A phenylalanine that follows a lysine and an aspartate in a helix marks this site on ribonucleoside-diphosphate reductase from Pseudonocardiaceae. The binder is a nanobody, numbered sequentially along its chain. Every structure and every reported effect on binding comes from computation, not experiment.

Target: MPQDVTDAAPVTPTRSRRRLPRVRSGYRLDVDIGGTEFGMTVNVDGDQRLGAVFLDHSKHGSFTHGLVATISELLSTALAYGMPVDEFVERFLHTRFDPCGLTSDPDIRWAASPMDYLARRIGKDFLPRQRQITLGITDANTAAVTA

Starting nanobody: EVQLVESGGGLVQAGDSLRLSCTASGRDFFIFAMAWFRQAPGKEREFVSVIKMVSGVTDYADSVRGRFSISADSAKNTVYLQMNSLKPEDTAVYYCAVKVNTPSDRLYLEKYLDHWGQGTQVTVSS

Computed backbone of the complex, before any changes:
Amino acid sequence: MPQDVTDAAPVTPTRSRRRLPRVRSGYRLDVDIGGTEFGMTVNVDGDQRLGAVFLDHSKHGSFTHGLVATISELLSTALAYGMPVDEFVERFLHTRFDPCGLTSDPDIRWAASPMDYLARRIGKDFLPRQRQITLGITDANTAAVTA
Amino acid sequence: EVQLVESGGGLVQAGDSLRLSCTASGRDFFIFAMAWFRQAPGKEREFVSVIKMVSGVTDYADSVRGRFSISADSAKNTVYLQMNSLKPEDTAVYYCAVKVNTPSDRLYLEKYLDHWGQGTQVTVSS
Repeated sequence: MPQDVTDAAPVTPTRSRRRLPRVRSGYRLDVDIGGTEFGMTVNVDGDQRLGAVFLDHSKHGSFTHGLVATISELLSTALAYGMPVDEFVERFLHTRFDPCGLTSDPDIRWAASPMDYLARRIGKDFLPRQRQITLGITDANTAAVTA
Repeated sequence: EVQLVESGGGLVQAGDSLRLSCTASGRDFFIFAMAWFRQAPGKEREFVSVIKMVSGVTDYADSVRGRFSISADSAKNTVYLQMNSLKPEDTAVYYCAVKVNTPSDRLYLEKYLDHWGQGTQVTVSS
């Protein structure tokens, strides 16, 4: 029922966490970024919304492996609480830190960091083409209408 | 192994509409995207449209933009191509194709598609 906008709605910090099904849908890839190999896993929910993202570094037990795993958990938690994909991409695009440089992904020849790469891959796969062009992720004049 | 079955082709008059469908079947795969290509007699096969099944994002060749619409039912691994305002130039064998397991931006190029259907004939008479 329509209510007085000042009084009727509770303050609802909607903190509910969206859970993915036990059988996950999505894709997985391996990528070399600046000479370092990462795994990237992307899960979607039943409504084809981005649900989780994981980066994995192959050396188990290392400090770097632990940090990458922890960051992946935080990223997926942010998505589970409803972070818009557009904001997710904008926040991490152009982030600079090593390893950086040439990548083995033919769609993303260079990345400023593993997080920049991740933002670019997600942007290409989940954002409308016009938004990708505006963000500089995809060239405006690529073939077959593009990219 | 992934198998693709197209349906919906036929003979129509210029200005008519047709709806193609394509269903992917098999096991042990994830469908990233499904695409339509077409090959007119004496010509090379060309890109028509793609939908990324993972996200619903679509793209089209300029020659069909505004007339054709691609959609999907991800639960059924099925893609549809609604073809409106058909022209004799749209006469071709229409092929369904799929990209599985990994992403690509280059799905307008046939070498980046993993599996292909047998094709369905669409003929548009003047």

Each candidate is made from, and compared with, the parent sequence, meaning the best design so far.

## Candidate 1: p.Lys52Asn

Binder Lys52, in CDR2, hydrogen-bonds to the backbone of target Lys124. With p.Lys52Asn, the modelled complex seems far more loosely bound. No reliable pose emerges, perhaps because asparagine is too short to reach that backbone.

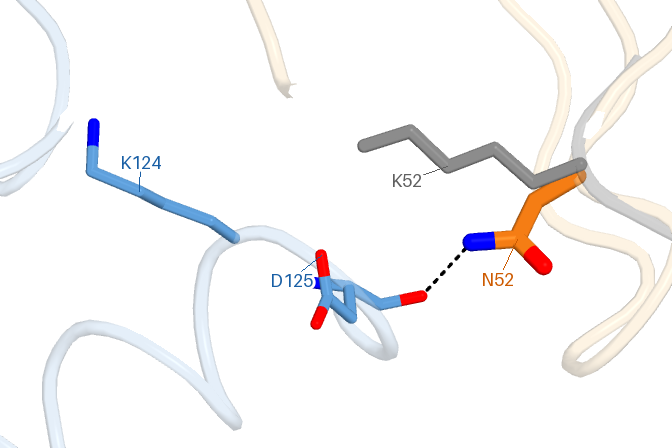
The p.Lys52Asn swap near target Lys124 and Asp125, with the old side chain gray, the new one orange and target residues blue. These views use one predicted model apiece and draw its polar contacts as dashes; only those that persist from model to model count as bonds in the text.

## Candidate 2: p.Phe32Arg

In CDR1, Phe32 rests against target Tyr27 and Asp125. Introducing p.Phe32Arg sharply decreases predicted affinity. The binder's placement becomes uncertain, suggesting that a flexible, charged chain cannot replace the ring, even beside an aspartate.

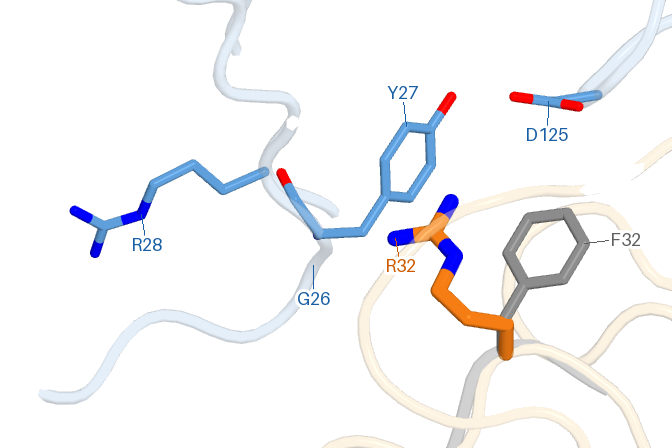
The p.Phe32Arg swap, laid onto the parent's pose, near target Tyr27 and Asp125.

## Candidate 3: p.Tyr108Phe

Tyr108, in CDR3, lies against Ala144 in the target's C-terminal tail. The swap renders the modelled binder about as sticky as before. Phenylalanine meets target Thr146 instead, and the hydroxyl appears dispensable. The parent sequence stays.

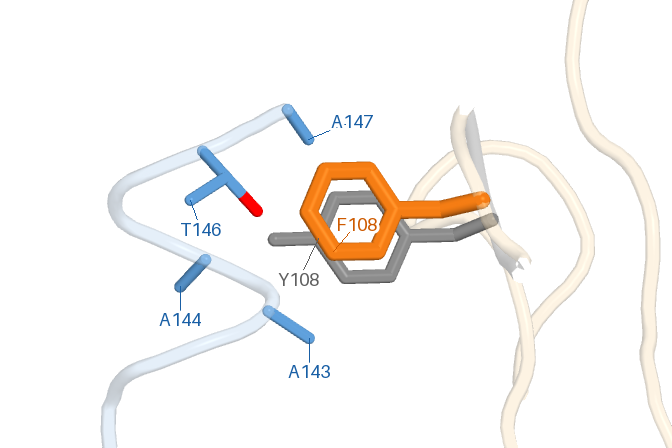
The p.Tyr108Phe swap beside target Ala144 and Thr146.

## Candidate 4: p.Ser55Met

Ser55, in CDR2, hydrogen-bonds to the backbone of target Asp125 and touches Phe126 next door. The takeaway for p.Ser55Met is that predicted binding deteriorates greatly. Methionine keeps the Phe126 contact but loses the bond, probably because this spot suits a small polar residue.

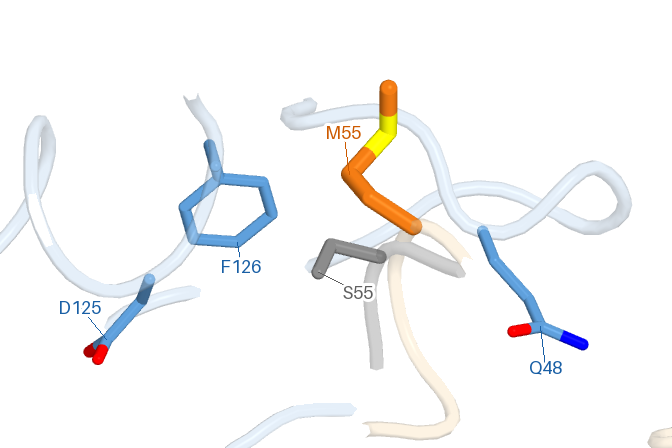
The p.Ser55Met swap beside target Asp125 and Phe126.

## Candidate 5: p.Asp59Trp

Asp59, in CDR2, only grazes target Arg129, Ala144 and Val145. Predicted binding with p.Asp59Trp worsens. Tryptophan does settle against target Ala144 and Ala147, but that may not repay the loss of a negative charge near Arg129. The starting design remains the parent sequence.

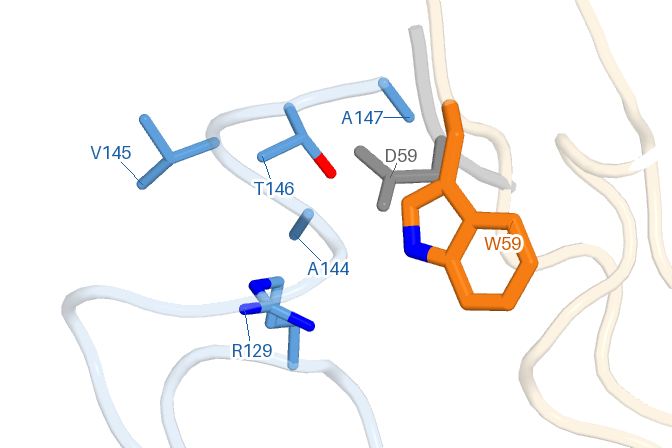
The p.Asp59Trp swap near target Arg129, Ala144 and Ala147.

## Candidate 6: p.Thr102Arg + p.Tyr108Ile

In CDR3, Thr102 brushes target Arg28, while Tyr108 contacts target Ala144. With both swaps, the modelled complex seems more tightly bound, and this becomes the parent sequence.

The pose shifts. Arg102 meets target Leu29, and Ile108 lines target Val145, Thr146 and Ala147, pairing backbones with Thr146. Binder Phe30, Val50 and Val54 gain contacts with target Val44, Val145 and Gln48, respectively. Binder Lys52 loses its hydrogen bond, and Phe30 and Phe32 leave target Ser25 and Tyr27. A closer grip on the tail may explain the gain, though neither swap can be credited alone.

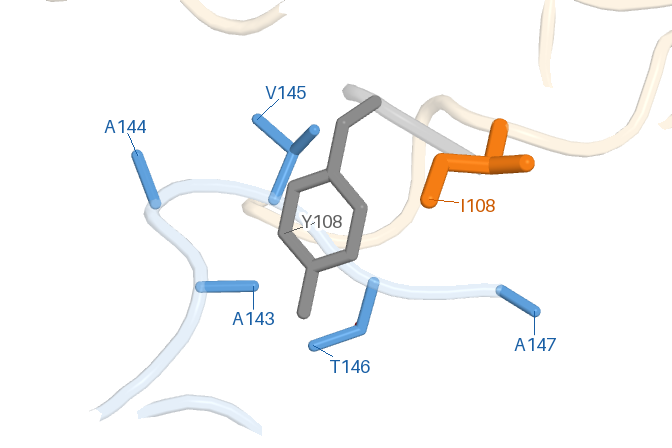
The p.Tyr108Ile swap beside target Val145, Thr146 and Ala147.

## Candidate 7: p.Val54Pro

Val54, in CDR2, sits against target Gln48 and Phe126. Introducing p.Val54Pro increases predicted affinity, so the swap is carried forward. Proline keeps only the Phe126 contact, and binder Ile108 releases target Ala147, but binder Ser55 gains a backbone-to-backbone hydrogen bond with target Asp125. Proline's rigid ring may hold the loop in a shape that favors this bond.

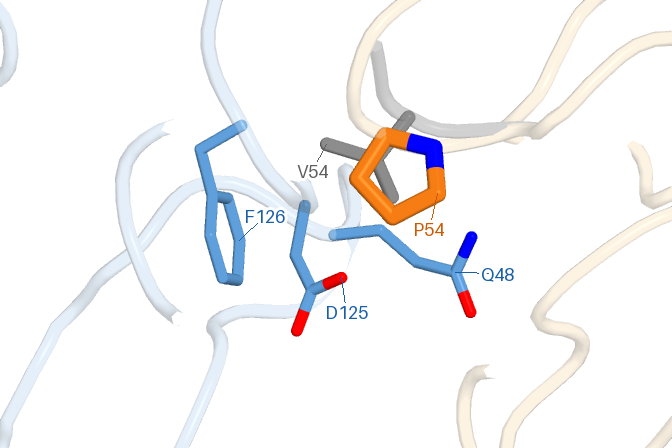
The p.Val54Pro swap near target Gln48, Asp125 and Phe126.

## Candidate 8: p.Arg102Leu

Binder Arg102 leans on target Leu29. The swap renders the modelled binder less sticky and is dropped. Leucine retains that contact and binder Phe32 picks up target Asp125, but binder Leu107 and Ile108 lose their backbone bonds to target Thr146, and Leu107 leaves Val145. Arginine's length or charge may help position CDR3 against the tail.

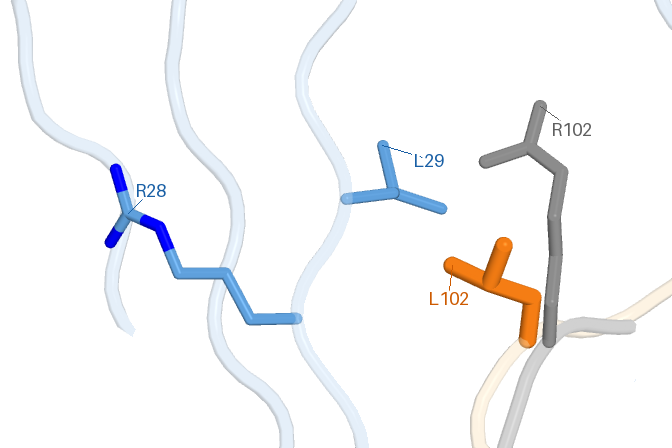
The p.Arg102Leu swap beside target Arg28 and Leu29.

## Candidate 9: p.Pro54Glu

Binder Pro54 rests on target Phe126. The takeaway for p.Pro54Glu is that predicted binding deteriorates severely. There is no dependable pose. Glutamate probably loosens the loop and puts a poorly tolerated charge against an aromatic ring.

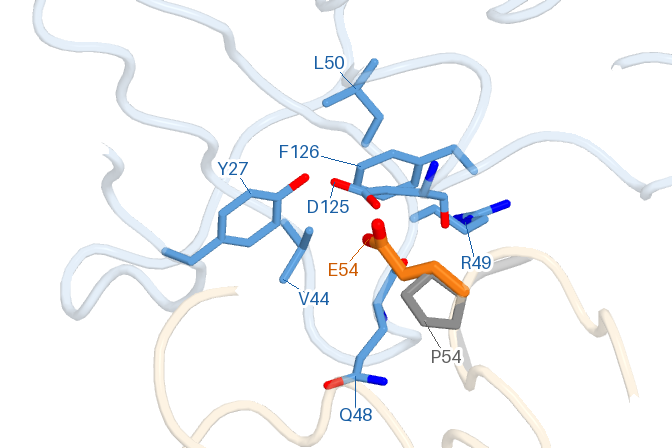
The p.Pro54Glu swap, laid onto the parent's pose, near target Gln48, Asp125 and Phe126.

## Candidate 10: p.Pro54Ser + p.Ile108Val

Binder Pro54 contacts target Phe126, while Ile108 holds target Val145 and Thr146. Predicted binding with this pair worsens greatly. Serine keeps Phe126 and adds hydrogen bonds to target Gln48, and binder Phe32 gains target Asp125. However, valine makes no lasting contact, and binder Leu107 and Tyr112 also leave the tail. That detachment is a plausible cause, but the swaps' effects cannot be separated.

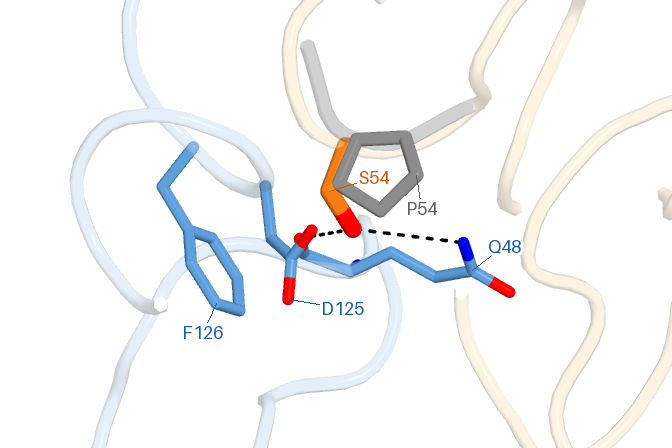
The p.Pro54Ser swap near target Gln48 and Phe126.

## Candidate 11: p.Ser104Tyr

Ser104, in CDR3, makes only glancing contact with target Asp107. With p.Ser104Tyr, the modelled complex seems much more loosely bound. Tyrosine reaches target Pro106, but binder Asp59 and Ile108 lose hydrogen bonds to the tail, and binder Leu107 slips off target Val145. The bulky ring may push CDR3 out of register.

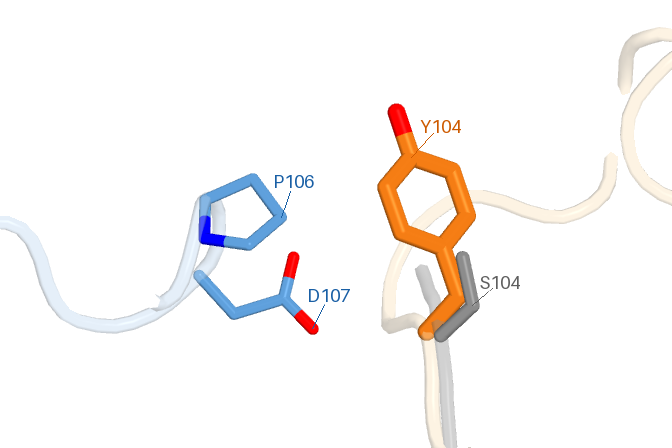
The p.Ser104Tyr swap beside target Pro106 and Asp107.

## Candidate 12: p.Asn101Asp

Asn101, in CDR3, skims target Tyr27. Introducing p.Asn101Asp increases predicted affinity, giving a new parent sequence. Aspartate has no persistent target contact. Binder Phe32 regains target Tyr27 as Pro103 leaves it, and binder Pro54 and framework Ser74 meet target Gln48. The effect looks indirect, and the contacts do not reveal its cause.

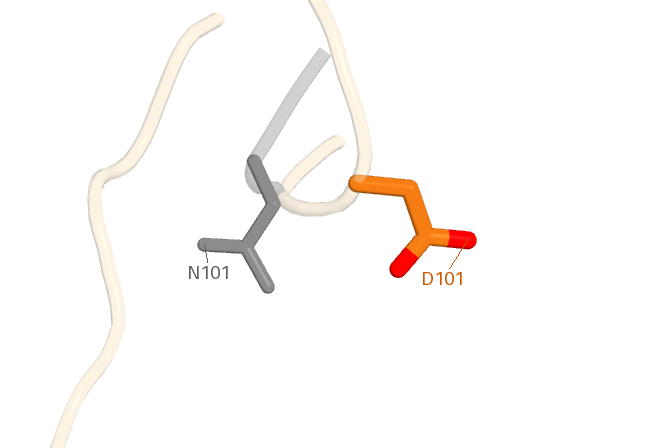
The p.Asn101Asp swap, with the old binder laid onto the new pose and no target residue close enough to draw.

## Candidate 13: p.Ser55Gln

Binder Ser55 now pairs backbones with target Asp125 and touches Phe126. The swap renders the modelled binder far less sticky, with no trustworthy pose. Like methionine, glutamine may be too long here, and being polar does not compensate.

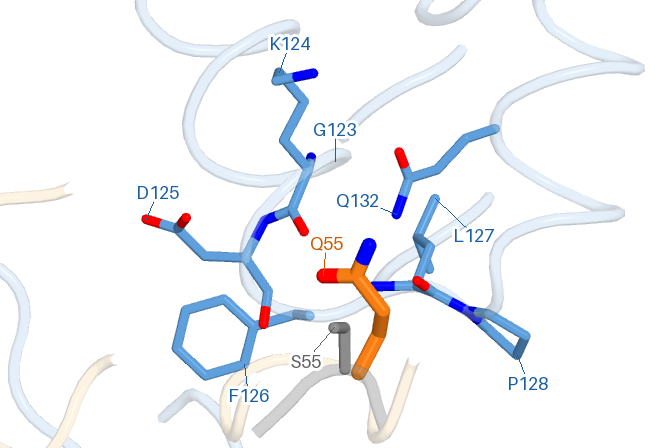
The p.Ser55Gln swap, laid onto the parent's pose, near target Asp125 and Phe126.

## Candidate 14: p.Asp105Asn

Binder Asp105, in CDR3, forms a salt bridge with target Lys124 and backbone hydrogen bonds to target Asp107 and Thr146, despite sharing Asp107's charge. The takeaway for p.Asp105Asn is that predicted binding deteriorates sharply. Asparagine still bonds to Asp107 and Thr146, but the salt bridge disappears, and binder Pro103 and Tyr112 leave target Asp125 and Ala147. Attraction to Lys124 apparently outweighs repulsion from Asp107.

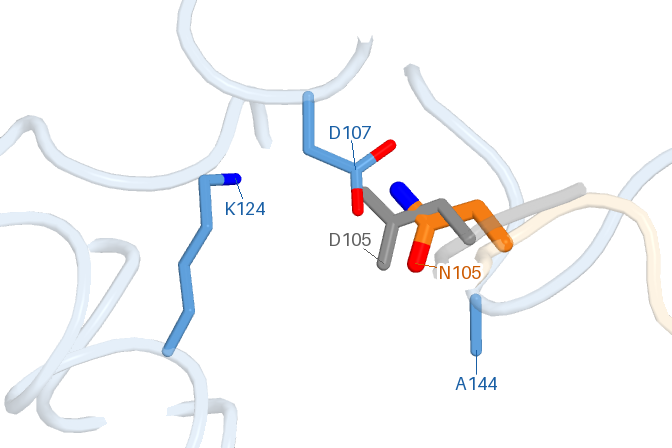
The p.Asp105Asn swap near target Asp107 and Lys124.

## Candidate 15: p.Pro103Asn + p.Leu107Trp

In CDR3, Pro103 nestles against target Leu29, Arg121 and Asp125, while Leu107 touches target Val145 and pairs backbones with Thr146. Predicted binding with this pair worsens greatly, and no convincing pose remains. Lost rigidity, added bulk or both could be responsible.

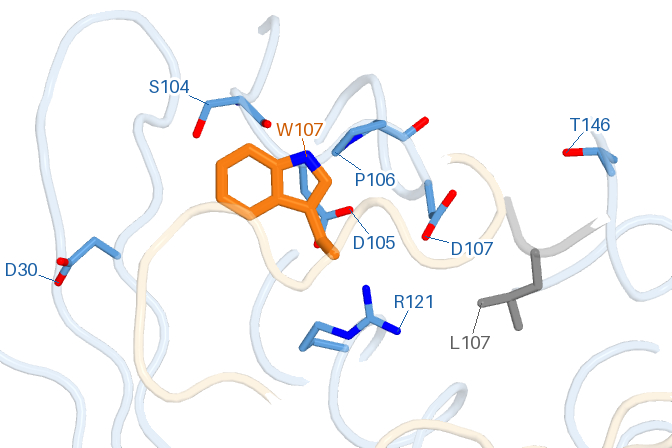
The p.Leu107Trp swap, laid onto the parent's pose, near target Pro106, Asp107 and Thr146.

## What the target wants

The best design is candidate 12, carrying p.Val54Pro + p.Asn101Asp + p.Thr102Arg + p.Tyr108Ile. It is predicted to bind far better than the start, with a confidently modelled interface.

Final nanobody: EVQLVESGGGLVQAGDSLRLSCTASGRDFFIFAMAWFRQAPGKEREFVSVIKMPSGVTDYADSVRGRFSISADSAKNTVYLQMNSLKPEDTAVYYCAVKVDRPSDRLILEKYLDHWGQGTQVTVSS

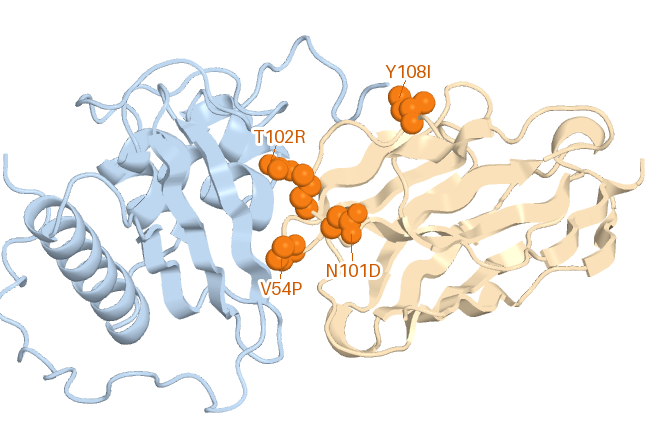
The final complex, with the target pale blue, the binder pale orange and side chains that differ from the start as orange spheres.

At the target's helix, the predictions favor a rigid binder Pro54 against Phe126, a small Ser55 bonded to Asp125, and a negative binder Asp105 facing Lys124. Along the target's strands, the final model places aromatic binder Phe30 and Phe32 on Tyr27, and Pro103 on Leu29.

The target's tail appears to want aliphatic side chains and backbone pairing, supplied by binder Leu107 and Ile108, with hydrogen bonds from Asp59. Nearby, the predictions prefer aspartate to asparagine at binder position 101, and arginine to leucine at 102, where it finally forms a salt bridge with the target's own Asp105.

They disfavor long or bulky side chains at binder positions 55, 59 and 104, arginine at 32, glutamate at 54, and asparagine at 105 or, in the starting pose, at 52. A new local contact does not appear to compensate when the binder loses its hold on the tail.